# Minibinder variants against nicotinate-nucleotide pyrophosphorylase

The target was nicotinate-nucleotide pyrophosphorylase [carboxylating] from Thermoplasmata.

Target sequence: MRAPDLRPFLEEDVGDGDVTSQVFLPPGNGKAIITCESDSVVAGLEEAAGIFSIMGVKCRTFVKDGDRVSGGTVVMMCEGDLRALMTCERTALNFLMRMSGIAEMTYEISAKVHEKDPGLMIAGTRKTTPGFRYFEKKAVALGGGWPHRMGLWDMAMVKDNHIAACGGIDAALARMKDVPKGIPVEIEVLDLEEGLKAAGSGAAIIMADHFPPEECRNLREAVRRIDPSIKIEASGNITADTAADYAGCADIVSIGALTHSPKATHFSMDIE

Starting binder: SRERLERIFKLFFQYLDITEAAFGEGNEDIVRDFREDLEDIRDRGGDGWFEEYYKKLSEFQRRDRERH

Structure prediction before any mutation:
């Protein structure tokens, strides 16, 4: 899988041209600085620099993607044609704001959870902005979370609808032998009984969808007696406030809100 | 800060450990090669590490399919 082309994101904003810059900016080169306006993990510096590069603007970063900074930190300096600087500004800042917001939310949840259970992975989902998934999953990783599968091709996830279509859990598990080697299987289970069947059939991950933390713990303990390499993933409306309840109860907690409802981190650009 | 790619790749190695059973006997060389690729990406650092990770993951999955 390759990084998406950045040009379409800039073209969305530019259209037929930046009329304000054409009218109000003198010709010549300029220099701009970009400031992170709140405490945050910074994510999207590579992408922001890539946006500027489309119009020939050179950038230097003062921190790295994944670093956590305090509000007021200058993160990037950009130099080039003054009109190009201003034309790229919003698109470049949009990448930084969205990606840093995801990374910071992931960091905050992970930090709280890891006080109790350093081994519990906070994971992203496919509940991403259409067309932006690559960047949103990168932001999860930069925040210290696990991106999870990028798409349907990376992992087989057998959900309740698949199980029903197979004719029940036993029929679904009988299909496990047909999964291509090298493709891990995750299977959703309704209760402990289904979990034990899934563990005996070679699932790599067992999803406990909408399980209370204590039921996840019971499932995990029982599954580990069969095969300690099998991991339990808790999912289903888990929030920043409830993720820590799964410490000691699950191996993975997936949180859709990391990518569908993060608060943006504010960044600003100033001409020098 | 320092060590950020080591933290990130720890998660990718944990994921590889989860998937190792999916490959079965006879694929130990493919798993070893992918682990070495991840170590190399982590140690080199620099921009593009996330794209390189997914490129190597795709190669890893392709090699398994071609063997079978």
């Amino acid at each position: 899988m390759r990084a998406p082309d950045l040009r379409p994101f800039l073209e969305e904003d530019v259209g037929d041209g930046d009329v304000t810059s054409q009218v109000f900016l003198p010709p010549g080169n300029g220099k701009a600085i970009i400031t992170c306006e709140s405490d945050s993990v910074v994510a999207g510096l590579e992408e922001a620099a890539g946006i500027f590069s489309i119009m020939g603007v050179k950038c230097r970063t003062f921190v790295k993607d994944g670093d956590r900074v305090s509000g007021g930190t200058v993160v990037m300096m950009c130099e080039g044609d003054l009109r190009a600087l201003m034309t790229c500004e919003r698109t470049a800042l949009n990448f930084l704001m969205r990606m840093s917001g995801i990374a910071e939310m992931t960091y905050e949840i992970s930090a709280k959870v890891h006080e109790k259970d350093p081994g519990l992975m906070i994971a992203g989902t496919r509940k991403t902005t259409p067309g932006f998934r690559y960047f949103e999953k990168k932001a999860v990783a930069l925040g210290g979370g696990w991106p999870h599968r990028m798409g349907l091709w990376d992992m087989a996830m057998v959900k309740d609808n698949h199980i029903a279509a197979c004719g029940g859990i036993d029929a679904a598990l009988a299909r496990m032998k047909d999964v291509p080697k090298g493709i891990p299987v995750e299977i959703e289970v309704l209760d402990l009984e289904e979990g034990l069947k899934a563990a005996g059939s070679g699932a790599a991950i067992i999803m406990a969808d909408h399980f209370p933390p204590e039921e996840c713990r019971n499932l995990r303990e029982a599954v580990r007696r069969i095969d300690p390499s099998i991991k339990i993933e808790a999912s289903g409306n888990i929030t920043a406030d409830t993720a820590a309840d799964y410490a000691g109860c699950a191996d993975i907690v997936s949180i859709g809100a990391l990518t569908h409802s993060p608060k943006a981190t504010h960044f600003s650009m100033d001409i020098e | 800060s320092r060590e950020r790619l080591e933290r990130i790749f720890k998660l990718f190695f944990q994921y590889l450990d989860i998937t190792e059973a999916a490959f079965g006997e006879g694929n130990e060389d493919i798993v070893r090669d992918f682990r070495e690729d991840l170590e190399d990406i982590r140690d080199r650092g620099g921009d593009g590490w996330f794209e390189e990770y997914y490129k190597k993951l795709s190669e890893f999955q392709r090699r398994d399919r071609e063997r079978h």

The structures and binding effects described here, however plausible, were computed rather than measured.

## 1. Ile18 to Asp, Ala22 to Tyr, Ser58 to Met

Mutating Ile18 to Asp and Ala22 to Tyr in binder helix 1, with Ser58 to Met in helix 3, lowered predicted affinity. Ile18 had packed against target Ile205 and Lys231, and Ala22 against target Pro184, while Ser58 only grazed the target. The variant could not be placed reliably, so a penalty for burying charge or adding bulk remained conjecture. The starting design was kept.

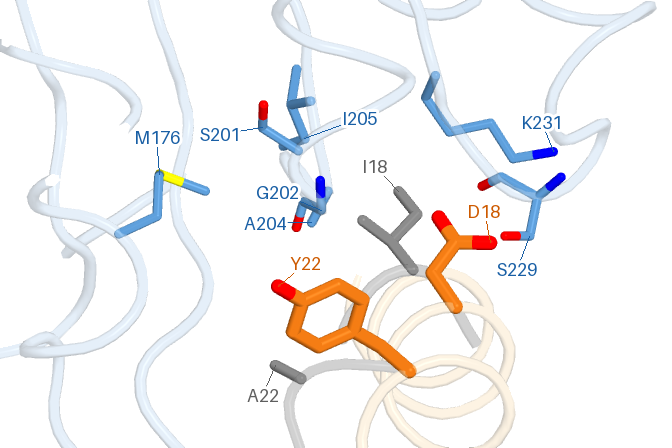
Ala22 to Tyr and Ile18 to Asp overlaid on the earlier pose, with old side chains gray, new ones orange, and target residues including Ile205 and Lys231 blue. These views use one predicted model apiece and draw its polar contacts as dashes; a bond that most other predictions lack is treated as absent in the text.

## 2. Phe50 to Gln, Tyr54 to Ser, His68 to Asp

A variant combining Phe50 to Gln and Tyr54 to Ser in helix 3 with C-terminal His68 to Asp scored below the start. The two rings had covered target Met1, Tyr134, Lys137, Lys138 and Met150, and His68 had met target Lys181. Lost aromatic packing was a plausible cause, although the new binding geometry was uncertain.

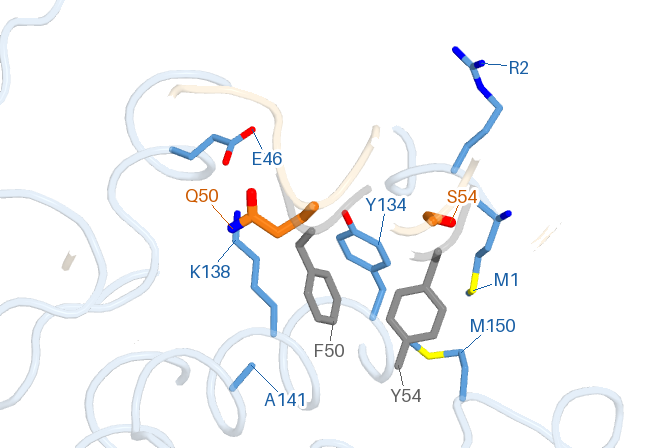
Phe50 to Gln and Tyr54 to Ser overlaid on the earlier pose, near target Tyr134, Lys138 and Met150.

## 3. Ile18 to Val, Thr19 to Leu, Asp64 to Ile

With Ile18 to Val and Thr19 to Leu in helix 1 and Asp64 to Ile in helix 3, predicted affinity rose sharply. Val18 kept target Lys231 but lost Ile205, and Leu19 lay against target Pro184 as threonine had. Ile64 gave up a hydrogen bond to the target's Gly182 backbone and packed against both Lys181 and Gly182. Nonpolar side chains probably suited this loop because they cost less to desolvate, though no mutation was tested alone. All three were carried forward.

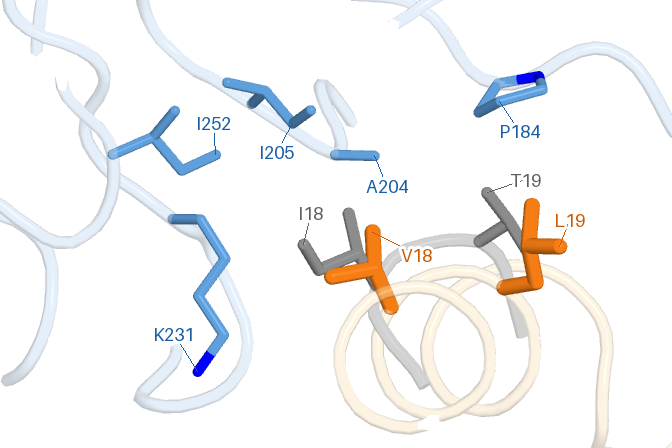
Ile18 to Val and Thr19 to Leu beside target Pro184, Ile205 and Lys231.

## 4. Gly48 to Arg

Changing Gly48 to Arg, in the loop before helix 3, left predicted affinity about level. Glycine's backbone had hydrogen-bonded to target Glu46, which arginine merely brushed despite its opposite charge. Glycine stayed.

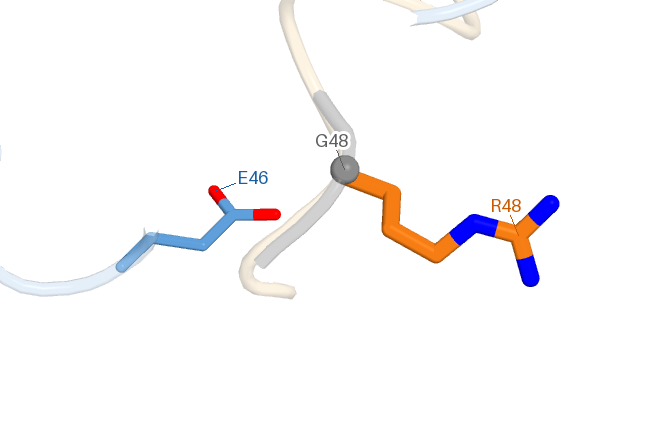
Gly48 to Arg beside target Glu46.

## 5. Val18 to Ile

Returning Val18 to Ile was predicted to stabilize the complex, giving a new best design so far. Both residues rested against target Lys231, so the contacts did not explain the gain, though the extra carbon may have filled space better. By inference, variant 3 had owed its advantage to Leu19, Ile64 or both.

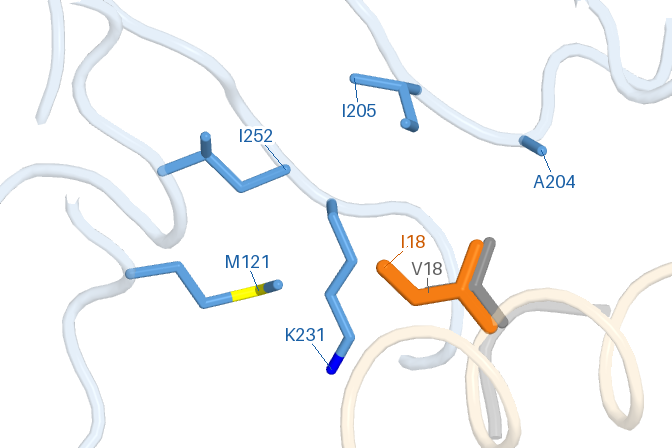
Val18 to Ile near target Ile205, Lys231 and Ile252.

## 6. Leu11 to Pro

The helix 1 mutation Leu11 to Pro scored above the best design so far and was adopted. Proline retained leucine's packing against target Gly145 and Trp146 but lost Met121, while binder Arg7 gained a hydrogen bond to the target's Leu142 backbone. Proline usually disrupts helices. Here it may have adjusted how the helix sat, but the contacts gave no firm explanation.

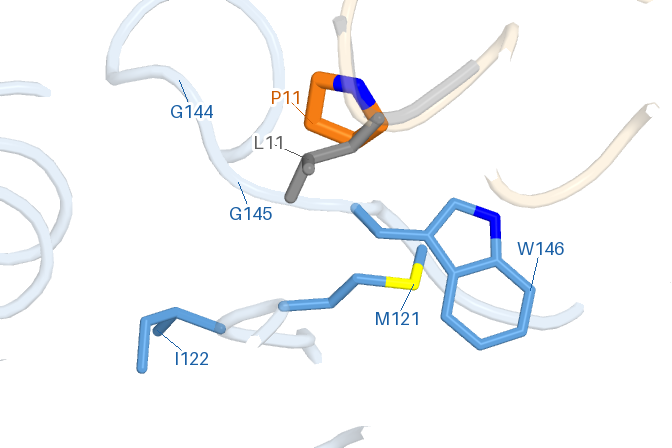
Leu11 to Pro near target Met121, Gly145 and Trp146.

## 7. Ala21 to Phe

Predicted affinity hardly moved on mutating Ala21 to Phe in helix 1. Alanine had scarcely reached target Ser229, whereas the ring lay against both Asp227 and Ser229. These polar partners probably offered little hydrophobic reward, and alanine was retained.

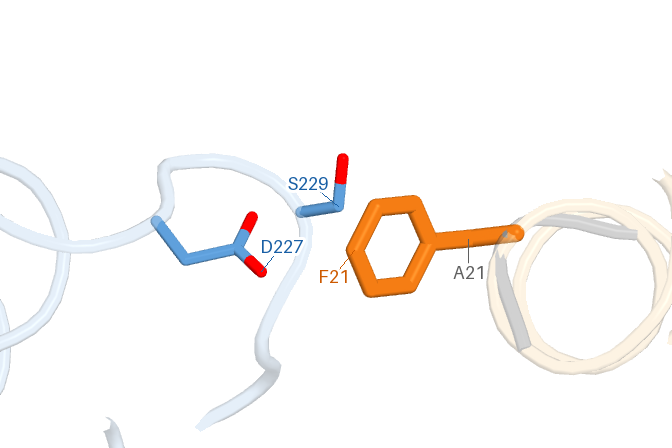
Ala21 to Phe beside target Asp227 and Ser229.

## 8. Arg4 to Phe, Arg7 to Asp, Asp47 to Pro

Together, Arg4 to Phe and Arg7 to Asp in helix 1 and Asp47 to Pro in the loop were predicted to destabilize the complex. Phe4 still met target Gly66 and Asp67 but lost Lys64 and a hydrogen bond to the Asp65 backbone. Asp7 lost hydrogen bonds to the target's Gly66 and Leu142 backbones, along with packing against Tyr107. Pro47 remained against target Glu46.

Removing two positive charges and adding a negative one near target Asp65 and Asp67 may have hurt, but this variant could not separate the effects. None was kept.

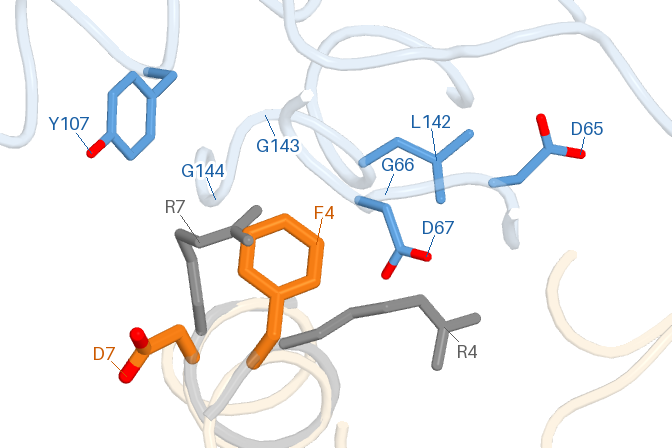
Arg4 to Phe and Arg7 to Asp near target Asp65, Gly66, Asp67 and Leu142.

## 9. His68 to Asn

At the binder's C-terminus, His68 to Asn scored alongside the best design so far and was set aside. Either side chain leaned on target Lys181, suggesting that this contact did not require a ring.

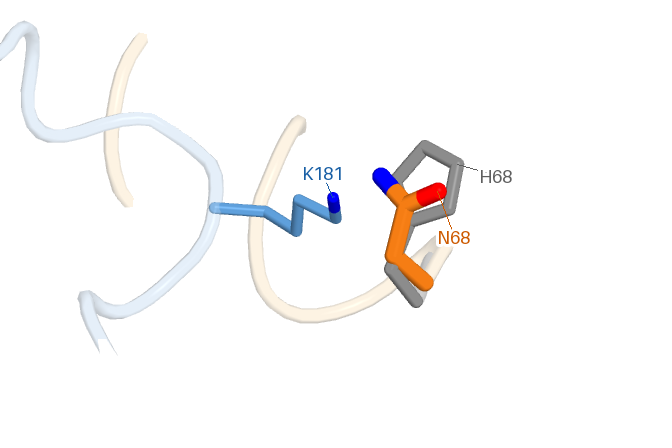
His68 to Asn beside target Lys181.

## 10. Asp47 to Pro

On its own, Asp47 to Pro left predicted affinity essentially unchanged. It removed a like charge beside target Glu46 but also most of the packing there, effects that may have cancelled. Aspartate stayed, and the arginine mutations became the likelier source of the loss in variant 8.

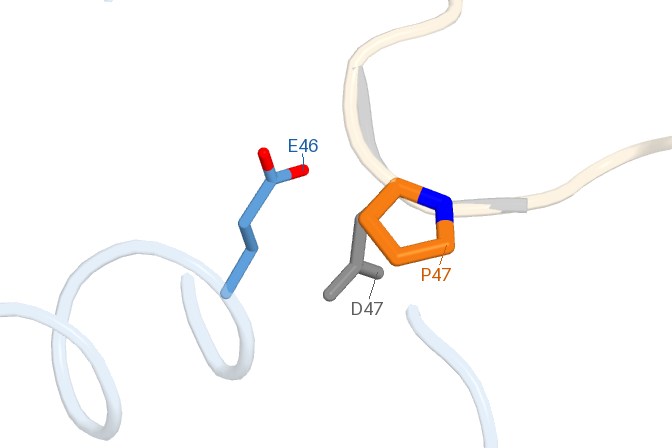
Asp47 to Pro beside target Glu46.

## 11. Lys10 to Trp

Mutating Lys10 to Trp in helix 1 was predicted neither to stabilize nor to destabilize the complex. A hydrogen bond to the target's Pro118 backbone gave way to packing against its Gly119 and Met121, and binder Gln14 lost its bond to target Gly119. Added packing apparently balanced the lost polar contacts, and lysine remained.

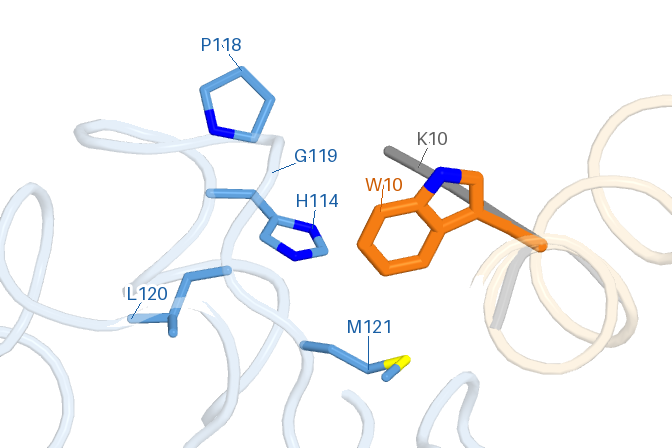
Lys10 to Trp near target Pro118, Gly119 and Met121.

## 12. Gly48 to Asn

The loop mutation Gly48 to Asn scored about even with the best design so far and was not adopted. Like arginine, asparagine lost the backbone hydrogen bond to target Glu46, which therefore seemed to contribute little.

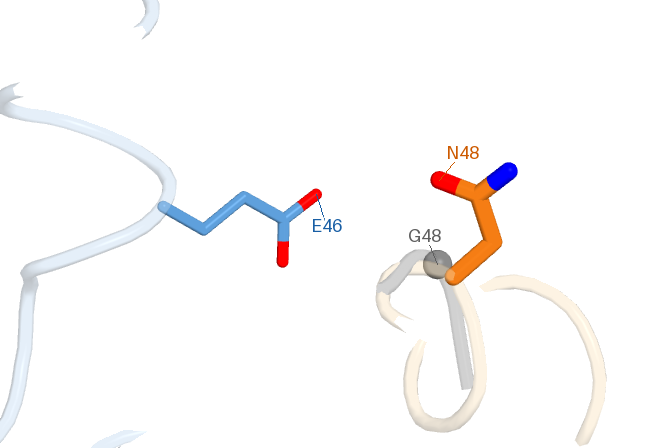
Gly48 to Asn beside target Glu46.

## 13. Ile18 to Leu

Predicted affinity held steady with Ile18 to Leu. Leucine kept target Lys231 and also reached Ile205, without evident benefit. Given the valine result, nonpolar volume appeared to matter more here than branching. Isoleucine was retained.

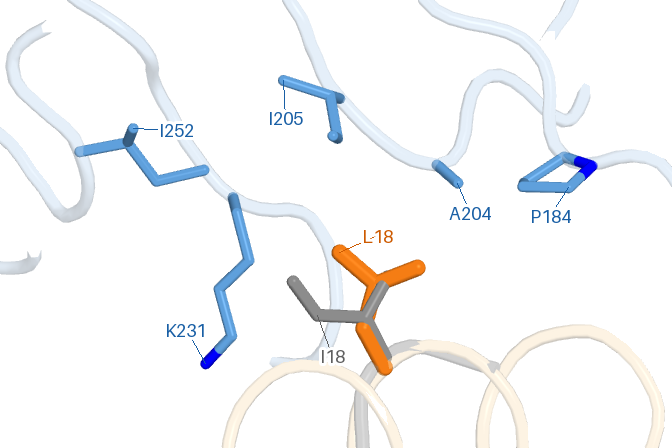
Ile18 to Leu near target Ile205, Lys231 and Ile252.

## 14. Glu51 to Gln

In helix 3, Glu51 to Gln made no appreciable difference to predicted affinity. Both residues packed against target Arg2 and Ala3, hydrogen-bonded to the Ala3 backbone, and used their own backbone to bond with target Tyr134. The charge seemed dispensable, but glutamate stayed.

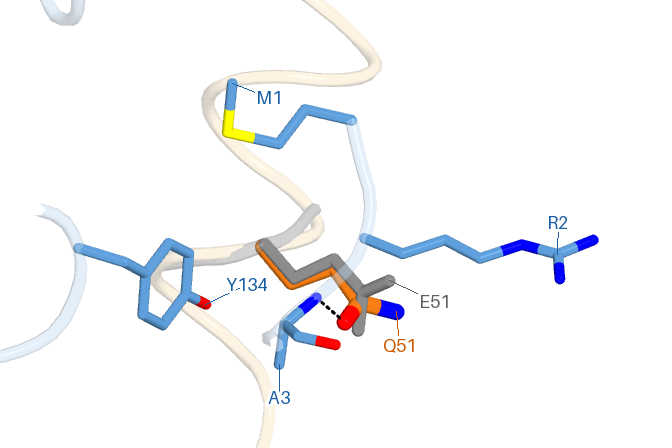
Glu51 to Gln near target Arg2, Ala3 and Tyr134.

## 15. Gln14 to Thr, Asp47 to Tyr, Phe50 to Gly

With Gln14 to Thr in helix 1, Asp47 to Tyr in the loop and Phe50 to Gly in helix 3, predicted affinity fell. Phe50 had nestled among target Tyr134, Lys137, Lys138, Pro147 and Met150, whereas glycine only skimmed Tyr134. Thr14 kept target Met121 but lost the hydrogen bond to Gly119, and Tyr47 still met target Glu46. Losing the ring, and perhaps loosening the helix, was the likeliest cause, though it was not isolated. The variant was dropped.

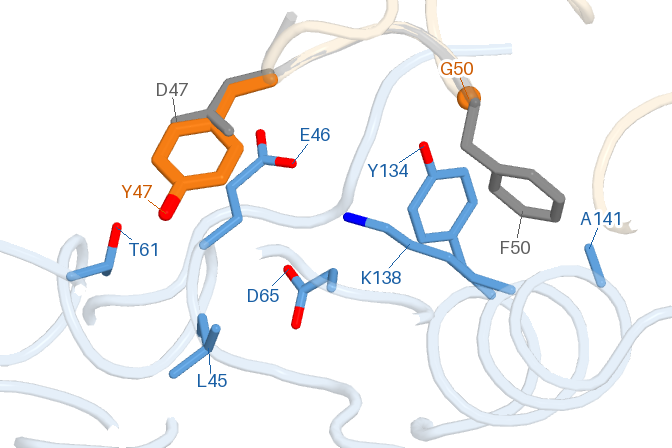
Phe50 to Gly and Asp47 to Tyr near target Glu46, Tyr134 and Lys138.

## 16. Arg7 to Met

Changing Arg7 to Met scored on a par with the best design so far, and arginine was kept. Methionine lost the hydrogen bonds to target Gly66 and Leu142 and the packing against Tyr107, leaving only a glancing contact with Gly144. Those interactions thus seemed expendable, so variant 8 more likely suffered from replacing Arg4, placing an acid at position 7, or both.

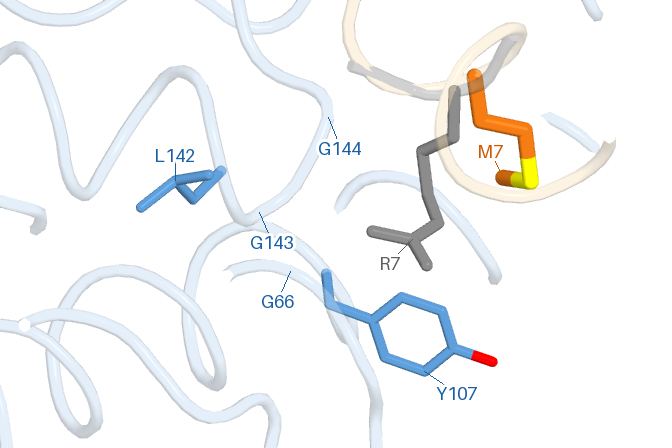
Arg7 to Met near target Gly66, Tyr107, Leu142 and Gly144.

## The best design and what the predictions favored

Variant 6 was the best overall and scored far above the start, differing from it by Leu11 to Pro, Thr19 to Leu and Asp64 to Ile. Its interface was modelled with confidence.

Final binder: SRERLERIFKPFFQYLDILEAAFGEGNEDIVRDFREDLEDIRDRGGDGWFEEYYKKLSEFQRRIRERH

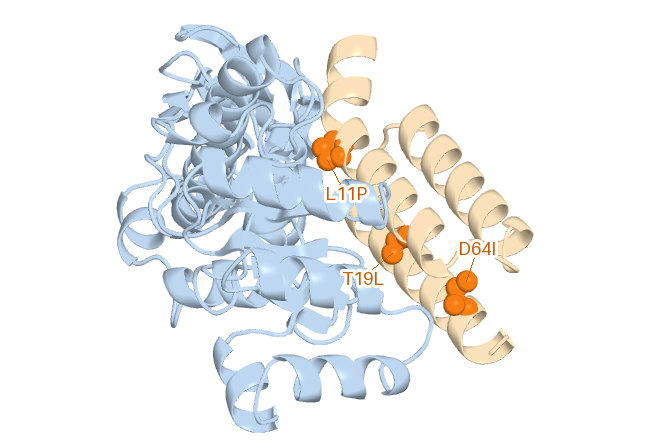
The final complex, with the target pale blue, the binder pale orange, and side chains that differ from the start as orange spheres.

The predictions favored Ile or Leu over Val at binder position 18, facing target Lys231, and the nonpolar pair Leu19 and Ile64 against the target loop from Lys181 to Pro184. They preferred proline to leucine at position 11, beside target Gly145 and Trp146. Evidence from combined mutations also supported keeping aromatic residues at 50 and 54, around target Met150, and arginine at 4, by the target's Asp65 backbone.

The changes to avoid, each seen only in combination, were chiefly acids at binder positions 7 or 18, a bulky ring at 22, loss of Arg4, and small or polar replacements at 50 and 54. Single mutations at 7, 10, 21, 47, 48, 51 and 68 were tolerated without gain, and extra contacts alone did not reliably raise predicted affinity.